Student: The target is an Activator of Hsp90 ATPase homologue 1/2-like C-terminal domain-containing protein from Pseudomonadota: MTATTANAARKDISLEIVRDFEAPVSLVFKVWSTPEHMLRWWGPRDFTPHSVNMNFRPGGAWRACIRSPEGQDYWMSGVYREVREPEKLVFTFAWDEEGEPGNDTLVTVSFADIGGRTRLTFQQTPFETVEERDSHQEGWGECLERLKDYVEHV

The starting design is a 92-residue minibinder: SREERKDEIRDILGAKFAEMVELARNGDMEGVKKVADEVEKVLKDYLDEENVKEIMKKLKEIVKKNEDGKHQYEFRLGLILLSRKTVKRVKN

Co-folded model of the target and the binder:
């Protein structure tokens, strides 16, 4: 693979994570729907969410902040595109860059009922580079493990 | 074109920052600093002097925060965000 080949495929750079939860789809979906819940699980390991605002409907804006162990704040925001309770959530995602939204990506979260439990599929696209995609895949993987701990502990 | 130059530096920084991440994971912080010096030389071909100075100040802060190699996720995120900031500042 050459650098030119990597550039030509840039708009197809995506991630997908699948996780099974020992909780019903209604609960797993619900904890995505309010700031109170998201403040308990949002963010990669060791980051602390401390601000979440959301208008949980198609066209509604959302904005969140996570704080690193070293005290650095990372703001992110987007817009909900689809809210199909309990099976599908689609929203845009961008990090804030110097007080402005960065490069928009599209996140799709699908919640499948598997015999009273949930199979969650998390997809995000497009990334500008494979390095960005891999970093987000690591962060979302940790975030989804926190979600698992949250919904399965309660 | 400016868009071609943006694509060009994005790819160069992607490779340089990936190298820095691997060096940091292996504990080679002297290697990380050497690659950061290489980044400065690249930036001078794409950004004006004031922006080179600002970007390098940020890069050094990102590197310093991960000197012990124990903040790898934040390091990678910081570098990604810095790359996107740099691309926006490419001169014609």
């Amino acid at each position: 693979m050459t650098a030119t080949t990597a550039n030509a495929a840039r708009k197809d750079i995506s991630l997908e994570i699948v996780r099974d939860f020992e909780a019903p789809v209604s609960l797993v979906f619900k904890v995505w729907s309010t700031p109170e819940h998201m403040l308990r699980w949002w963010g990669p390991r060791d980051f602390t969410p401390h601000s979440v605002n959301m208008n949980f409907r198609p066209g509604g804006a959302w904005r969140a902040c996570i704080r690193s162990p070293e005290g650095q704040d990372y703001w992110m925001s987007g817009v909900y595109r689809e809210v199909r309770e309990p099976e599908k959530l689609v929203f845009t995602f961008a990090w804030d860059e110097e007080g402005e939204p960065g490069n928009d990506t599209l996140v799709t979260v699908s919640f499948a009922d598997i015999g009273g439990r949930t199979r969650l599929t998390f997809q995000q696209t497009p990334f500008e580079t494979v390095e960005e995609r891999d970093s987000h895949q690591e962060g979302w993987g940790e975030c989804l493990e926190r979600l698992k701990d949250y919904v399965e502990h309660v | 074109s400016r868009e071609e130059r943006k694509d060009e530096i994005r790819d160069i920084l992607g490779a340089k920052f990936a190298e820095m991440v691997e060096l940091a994971r292996n504990g080679d912080m002297e290697g990380v600093k050497k690659v950061a010096d290489e980044v400065e030389k690249v930036l001078k071909d794409y950004l004006d002097e004031e922006n080179v100075k600002e970007i390098m100040k940020k890069l050094k802060e990102i590197v310093k925060k991960n000197e012990d190699g124990k903040h790898q996720y934040e390091f990678r995120l910081g570098l990604i965000l810095l790359s996107r900031k740099t691309v926006k500042r490419v001169k014609n």

How does it sit?

Tutor: Mainly on its fourth helix. Binder Y73 lies against target P44, F47 and G139, while binder L77 and L81 cover target Y74 and W95. Further along, binder R84, K85 and K88 pair with target glutamates, as does R10 from the first helix. All structures and binding outcomes here are computed predictions, with nothing measured.

Student: What does R84Q + K85I do to binding?

Tutor: Predicted binding becomes stronger, making this the working design. Binder Q84 gives up salt bridges to target E97 and E132 but hydrogen-bonds to E132. Binder I85 loses the bridge to target E98 and rests against E97 and E98. Nonpolar contact may outweigh the lost charge pairs, though this mutant cannot separate the two mutations.

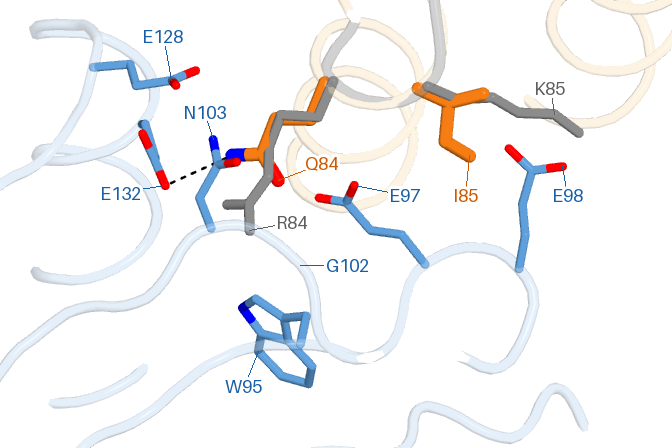
R84Q + K85I near target E97, E98, N103 and E132, with old side chains gray, new ones orange and target residues blue. Throughout, dashed lines are the polar contacts of just the one model drawn; some don't hold up in repeat predictions, and the text doesn't count them.

Student: Does binding rise after A18K + Y73F?

Tutor: No, it is predicted to fall. On the first helix, binder K18 touches target E131 as alanine does. Binder F73 keeps target P44, F47 and G139 but loses E138. The tyrosine hydroxyl may matter, or lysine may fit poorly.

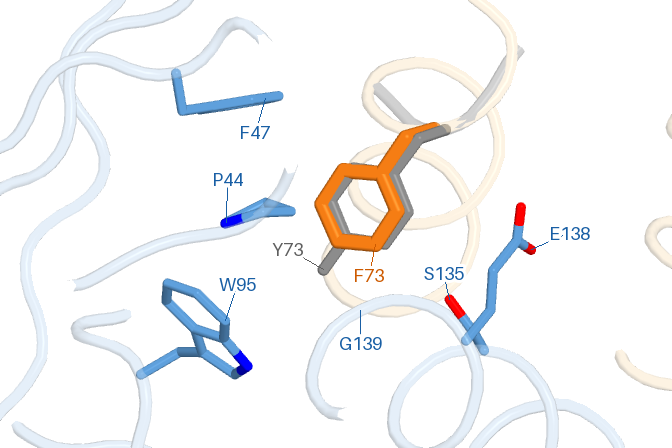
Y73F beside target P44, F47, E138 and G139.

Student: Would R76K + L77R make a stronger or weaker binder?

Tutor: Much weaker, by prediction. In the working design, R76 forms a salt bridge with target E138, and L77 covers target Y74 and W95. The mutant cannot be placed reliably, so its contacts are unknown. Forcing a charge into that aromatic patch is a plausible cause.

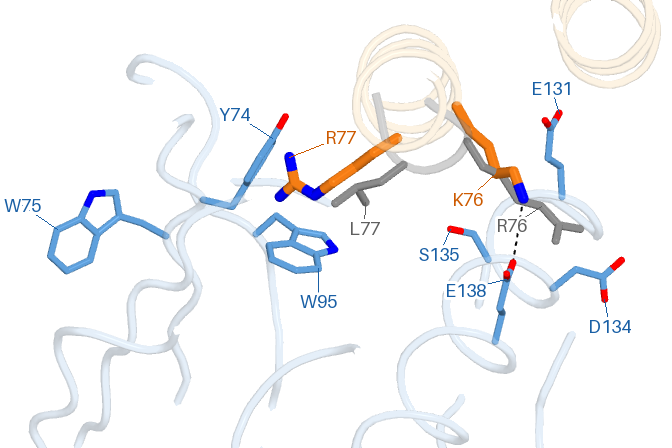
R76K + L77R with target Y74, W95, S135 and E138.

Student: What consequence does R10H + K88T have?

Tutor: Modelled binding becomes far weaker. Binder H10 still touches target E128 but loses that salt bridge and the contact with T129. Binder T88 trades a bridge to target E97 for a hydrogen bond to E100. Removing two charge pairs from this acidic surface probably costs more than the new contacts return.

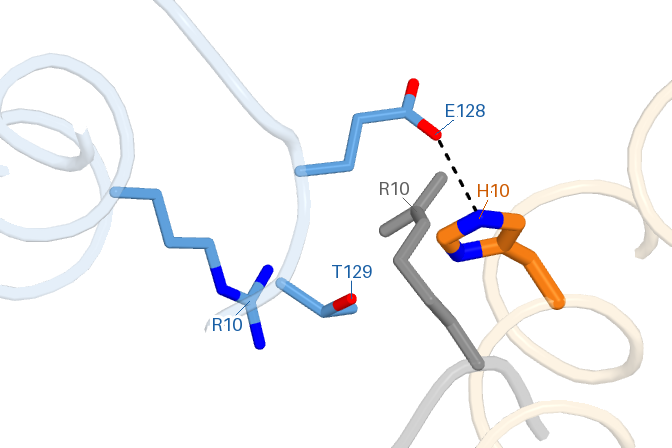
Binder R10H near target R10, E128 and T129.

Student: Does L77I raise binding?

Tutor: No, computed binding falls. Binder I77 meets target Y74 and W95 just as leucine does, so the contacts there don't explain it. Isoleucine branches nearer the backbone, which may suit the helix or the aromatic surface less well.

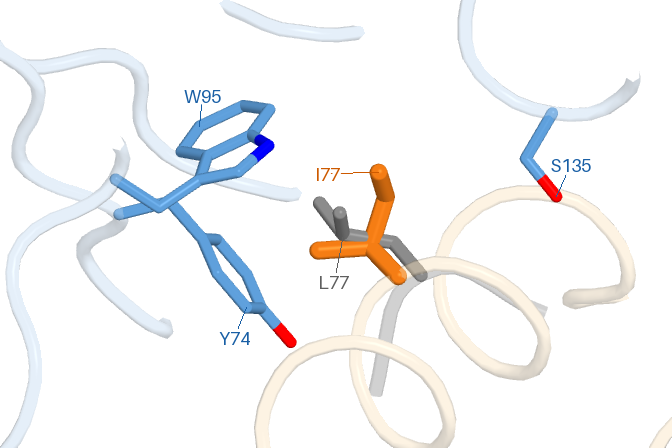
L77I against target Y74 and W95.

Student: Would you call the Q84K mutant stronger or weaker?

Tutor: Stronger in the prediction, and it becomes the working design. Binder Q84 touches target N103 and hydrogen-bonds to E132, whereas K84 forms salt bridges with target E97, E128 and E132. A flexible, positive side chain seems well matched to this acidic cluster.

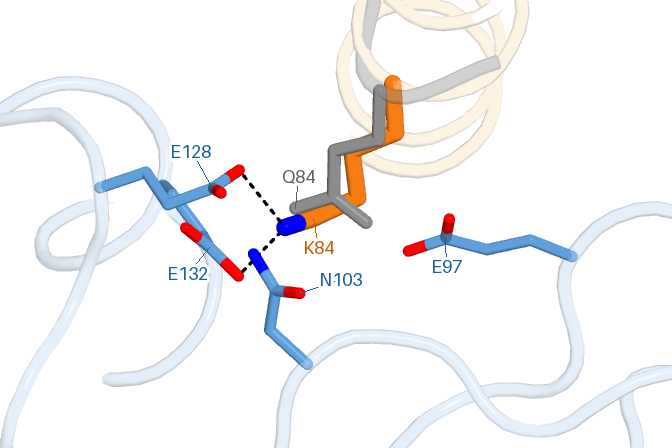
Q84K among target E97, N103, E128 and E132.

Student: How does E4Y + R89H affect binding?

Tutor: Predicted binding is about unchanged, so neither mutation is kept. Binder position 4, on the first helix, has no lasting target contact either way. Binder H89 replaces a salt bridge to target E98 with a hydrogen bond, which may be an adequate substitute.

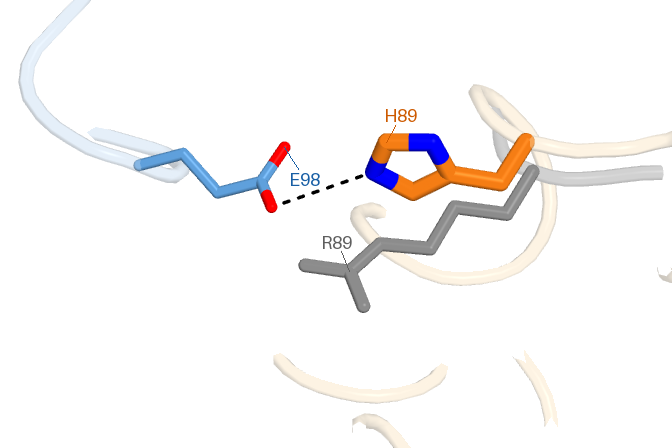
R89H beside target E98.

Student: Does binding go up with A18G + I80V?

Tutor: Yes, it is predicted to rise, and both join the working design. Binder position 18 only grazes target E131 before and after. The smaller binder V80 keeps target E132 and lets go of E131. Elsewhere, binder R76 gains a hydrogen bond to the target D134 backbone, and binder K65 loses one to target Q72. Less bulk may let the helix settle differently, but neither mutation can take sole credit.

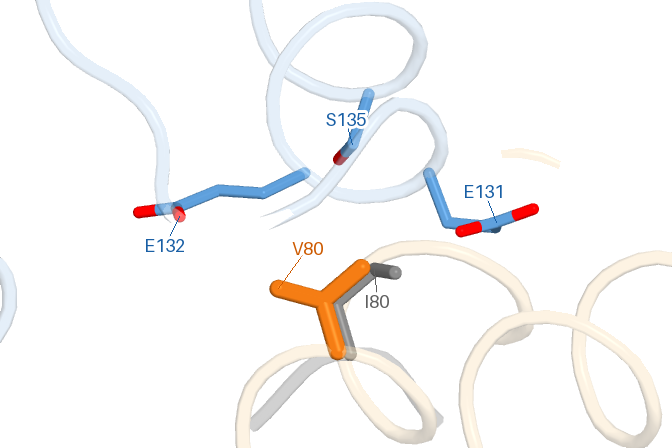
I80V near target E131, E132 and S135.

Student: Would I85K give a stronger or weaker binder?

Tutor: Weaker, as modelled. Binder K85 still touches target E98 and regains their salt bridge, but binder R76 and K88 lose close contact with target D134 and E97, respectively. This reversal isolates position 85 and suggests that nonpolar contact serves better here than another charge pair.

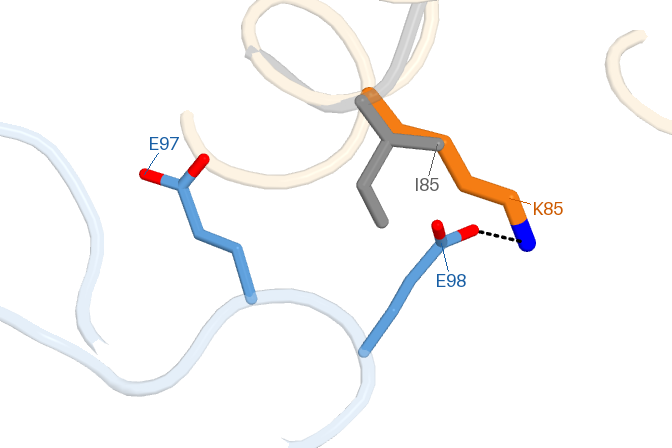
I85K beside target E97 and E98.

Student: What happens to binding with E49K + H71Y?

Tutor: It is expected to weaken. Binder position 49, on the third helix, makes no persistent target contact in either form. In the binder's loop, Y71 lies against target P69 and E70 but lacks histidine's hydrogen bond to E70, which may account for the loss.

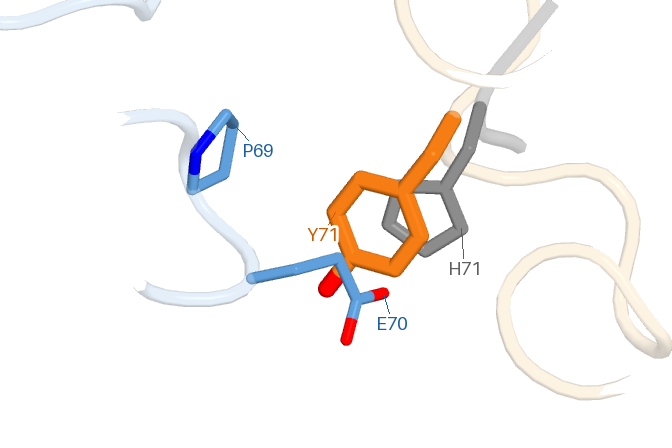
H71Y near target P69 and E70.

Student: Does G14A increase binding?

Tutor: No, the prediction stays flat, and glycine remains. On the first helix, binder G14 brushes target E131, while A14 rests on target T129. That small contact apparently adds little.

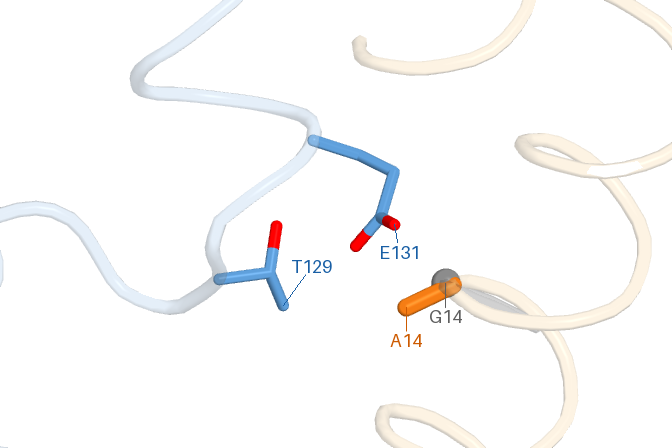
G14A with target T129 and E131.

Student: Is the binder stronger or weaker with K84N?

Tutor: It is predicted to be weaker. Binder N84 hydrogen-bonds to target E97 and N103 but loses all of lysine's salt bridges. Both neutral amides now trail lysine, which points to the value of charge here.

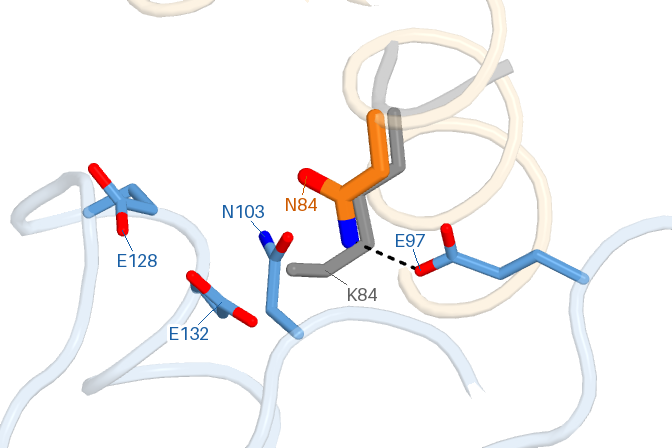
K84N among target E97, N103, E128 and E132.

Student: What effect does R76M have?

Tutor: Essentially none on computed binding, so arginine stays. Binder M76 loses the salt bridge to target E138 and the backbone hydrogen bond to D134, yet lies along D134, S135 and E138. Covering that surface may matter more than carrying a charge.

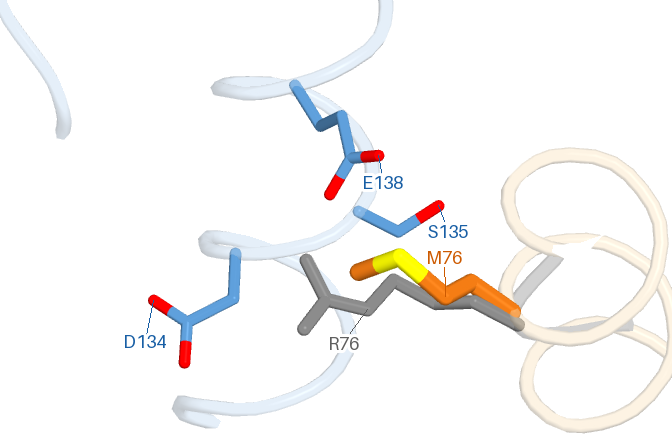
R76M alongside target D134, S135 and E138.

Student: Does binding rise after A15E + H71Y?

Tutor: No, modelled binding falls. Binder A15 scarcely reaches target E131, and E15 holds no stable contact. Binder Y71 again gains target P69 and loses the hydrogen bond to E70. The repeat casts suspicion on H71Y, although it never appears alone.

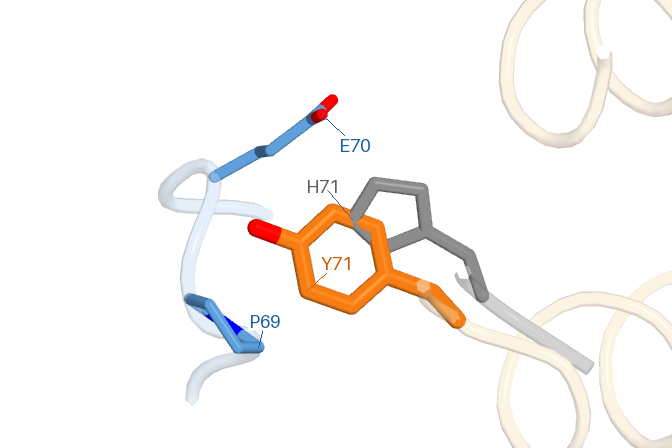
H71Y beside target P69 and E70.

Student: Would Y73N + E74I be stronger or weaker?

Tutor: Far weaker, according to the prediction. Binder N73 leaves the target surface around P44, F47 and G139 and hydrogen-bonds to E142 instead. Binder I74 touches target F47, S68 and P69 but cannot make glutamate's hydrogen bonds to target S68 and Y74. Binder H71 also loses target E70, so this end of the interface seems to loosen.

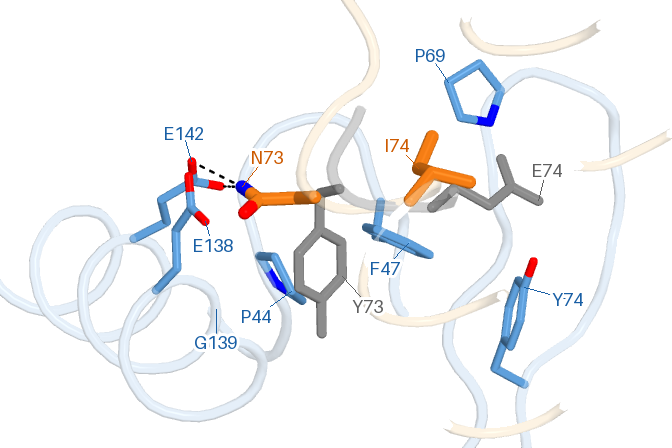
Y73N + E74I near target P44, F47, Y74 and E142.

Student: Which design comes out best overall?

Tutor: The one carrying A18G + I80V + R84K + K85I, with a confidently modelled interface and far better predicted binding than the start: SREERKDEIRDILGAKFGEMVELARNGDMEGVKKVADEVEKVLKDYLDEENVKEIMKKLKEIVKKNEDGKHQYEFRLGLVLLSKITVKRVKN

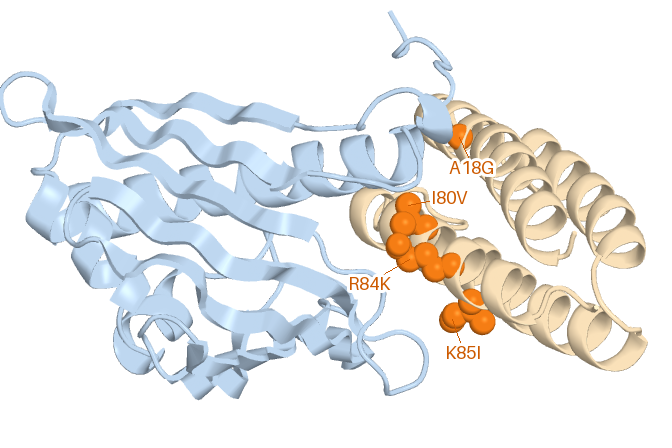
The whole final complex, with the target pale blue, the binder pale orange and side chains that differ from the start as orange spheres.

Student: What does this target want from a binder?

Tutor: The predictions favor a helix that lays leucines 77 and 81 over target Y74 and W95, though only position 77 is varied. At one end, they favor binder Y73 against target P44 and F47, with binder H71 and E74 supplying hydrogen bonds. Toward the other, they favor binder K84 in the acidic cluster and nonpolar I85 beside it. Binder R10 and K88 probably add useful salt bridges, small residues at 18 and 80 do well together, and position 76 accepts arginine or methionine.

They disfavor isoleucine at binder position 77, neutral amides at 84 and lysine at 85. The paired mutations also caution against putting a charge at 77, placing tyrosine at 71, replacing Y73 and E74 together, or removing the charges at both 10 and 88.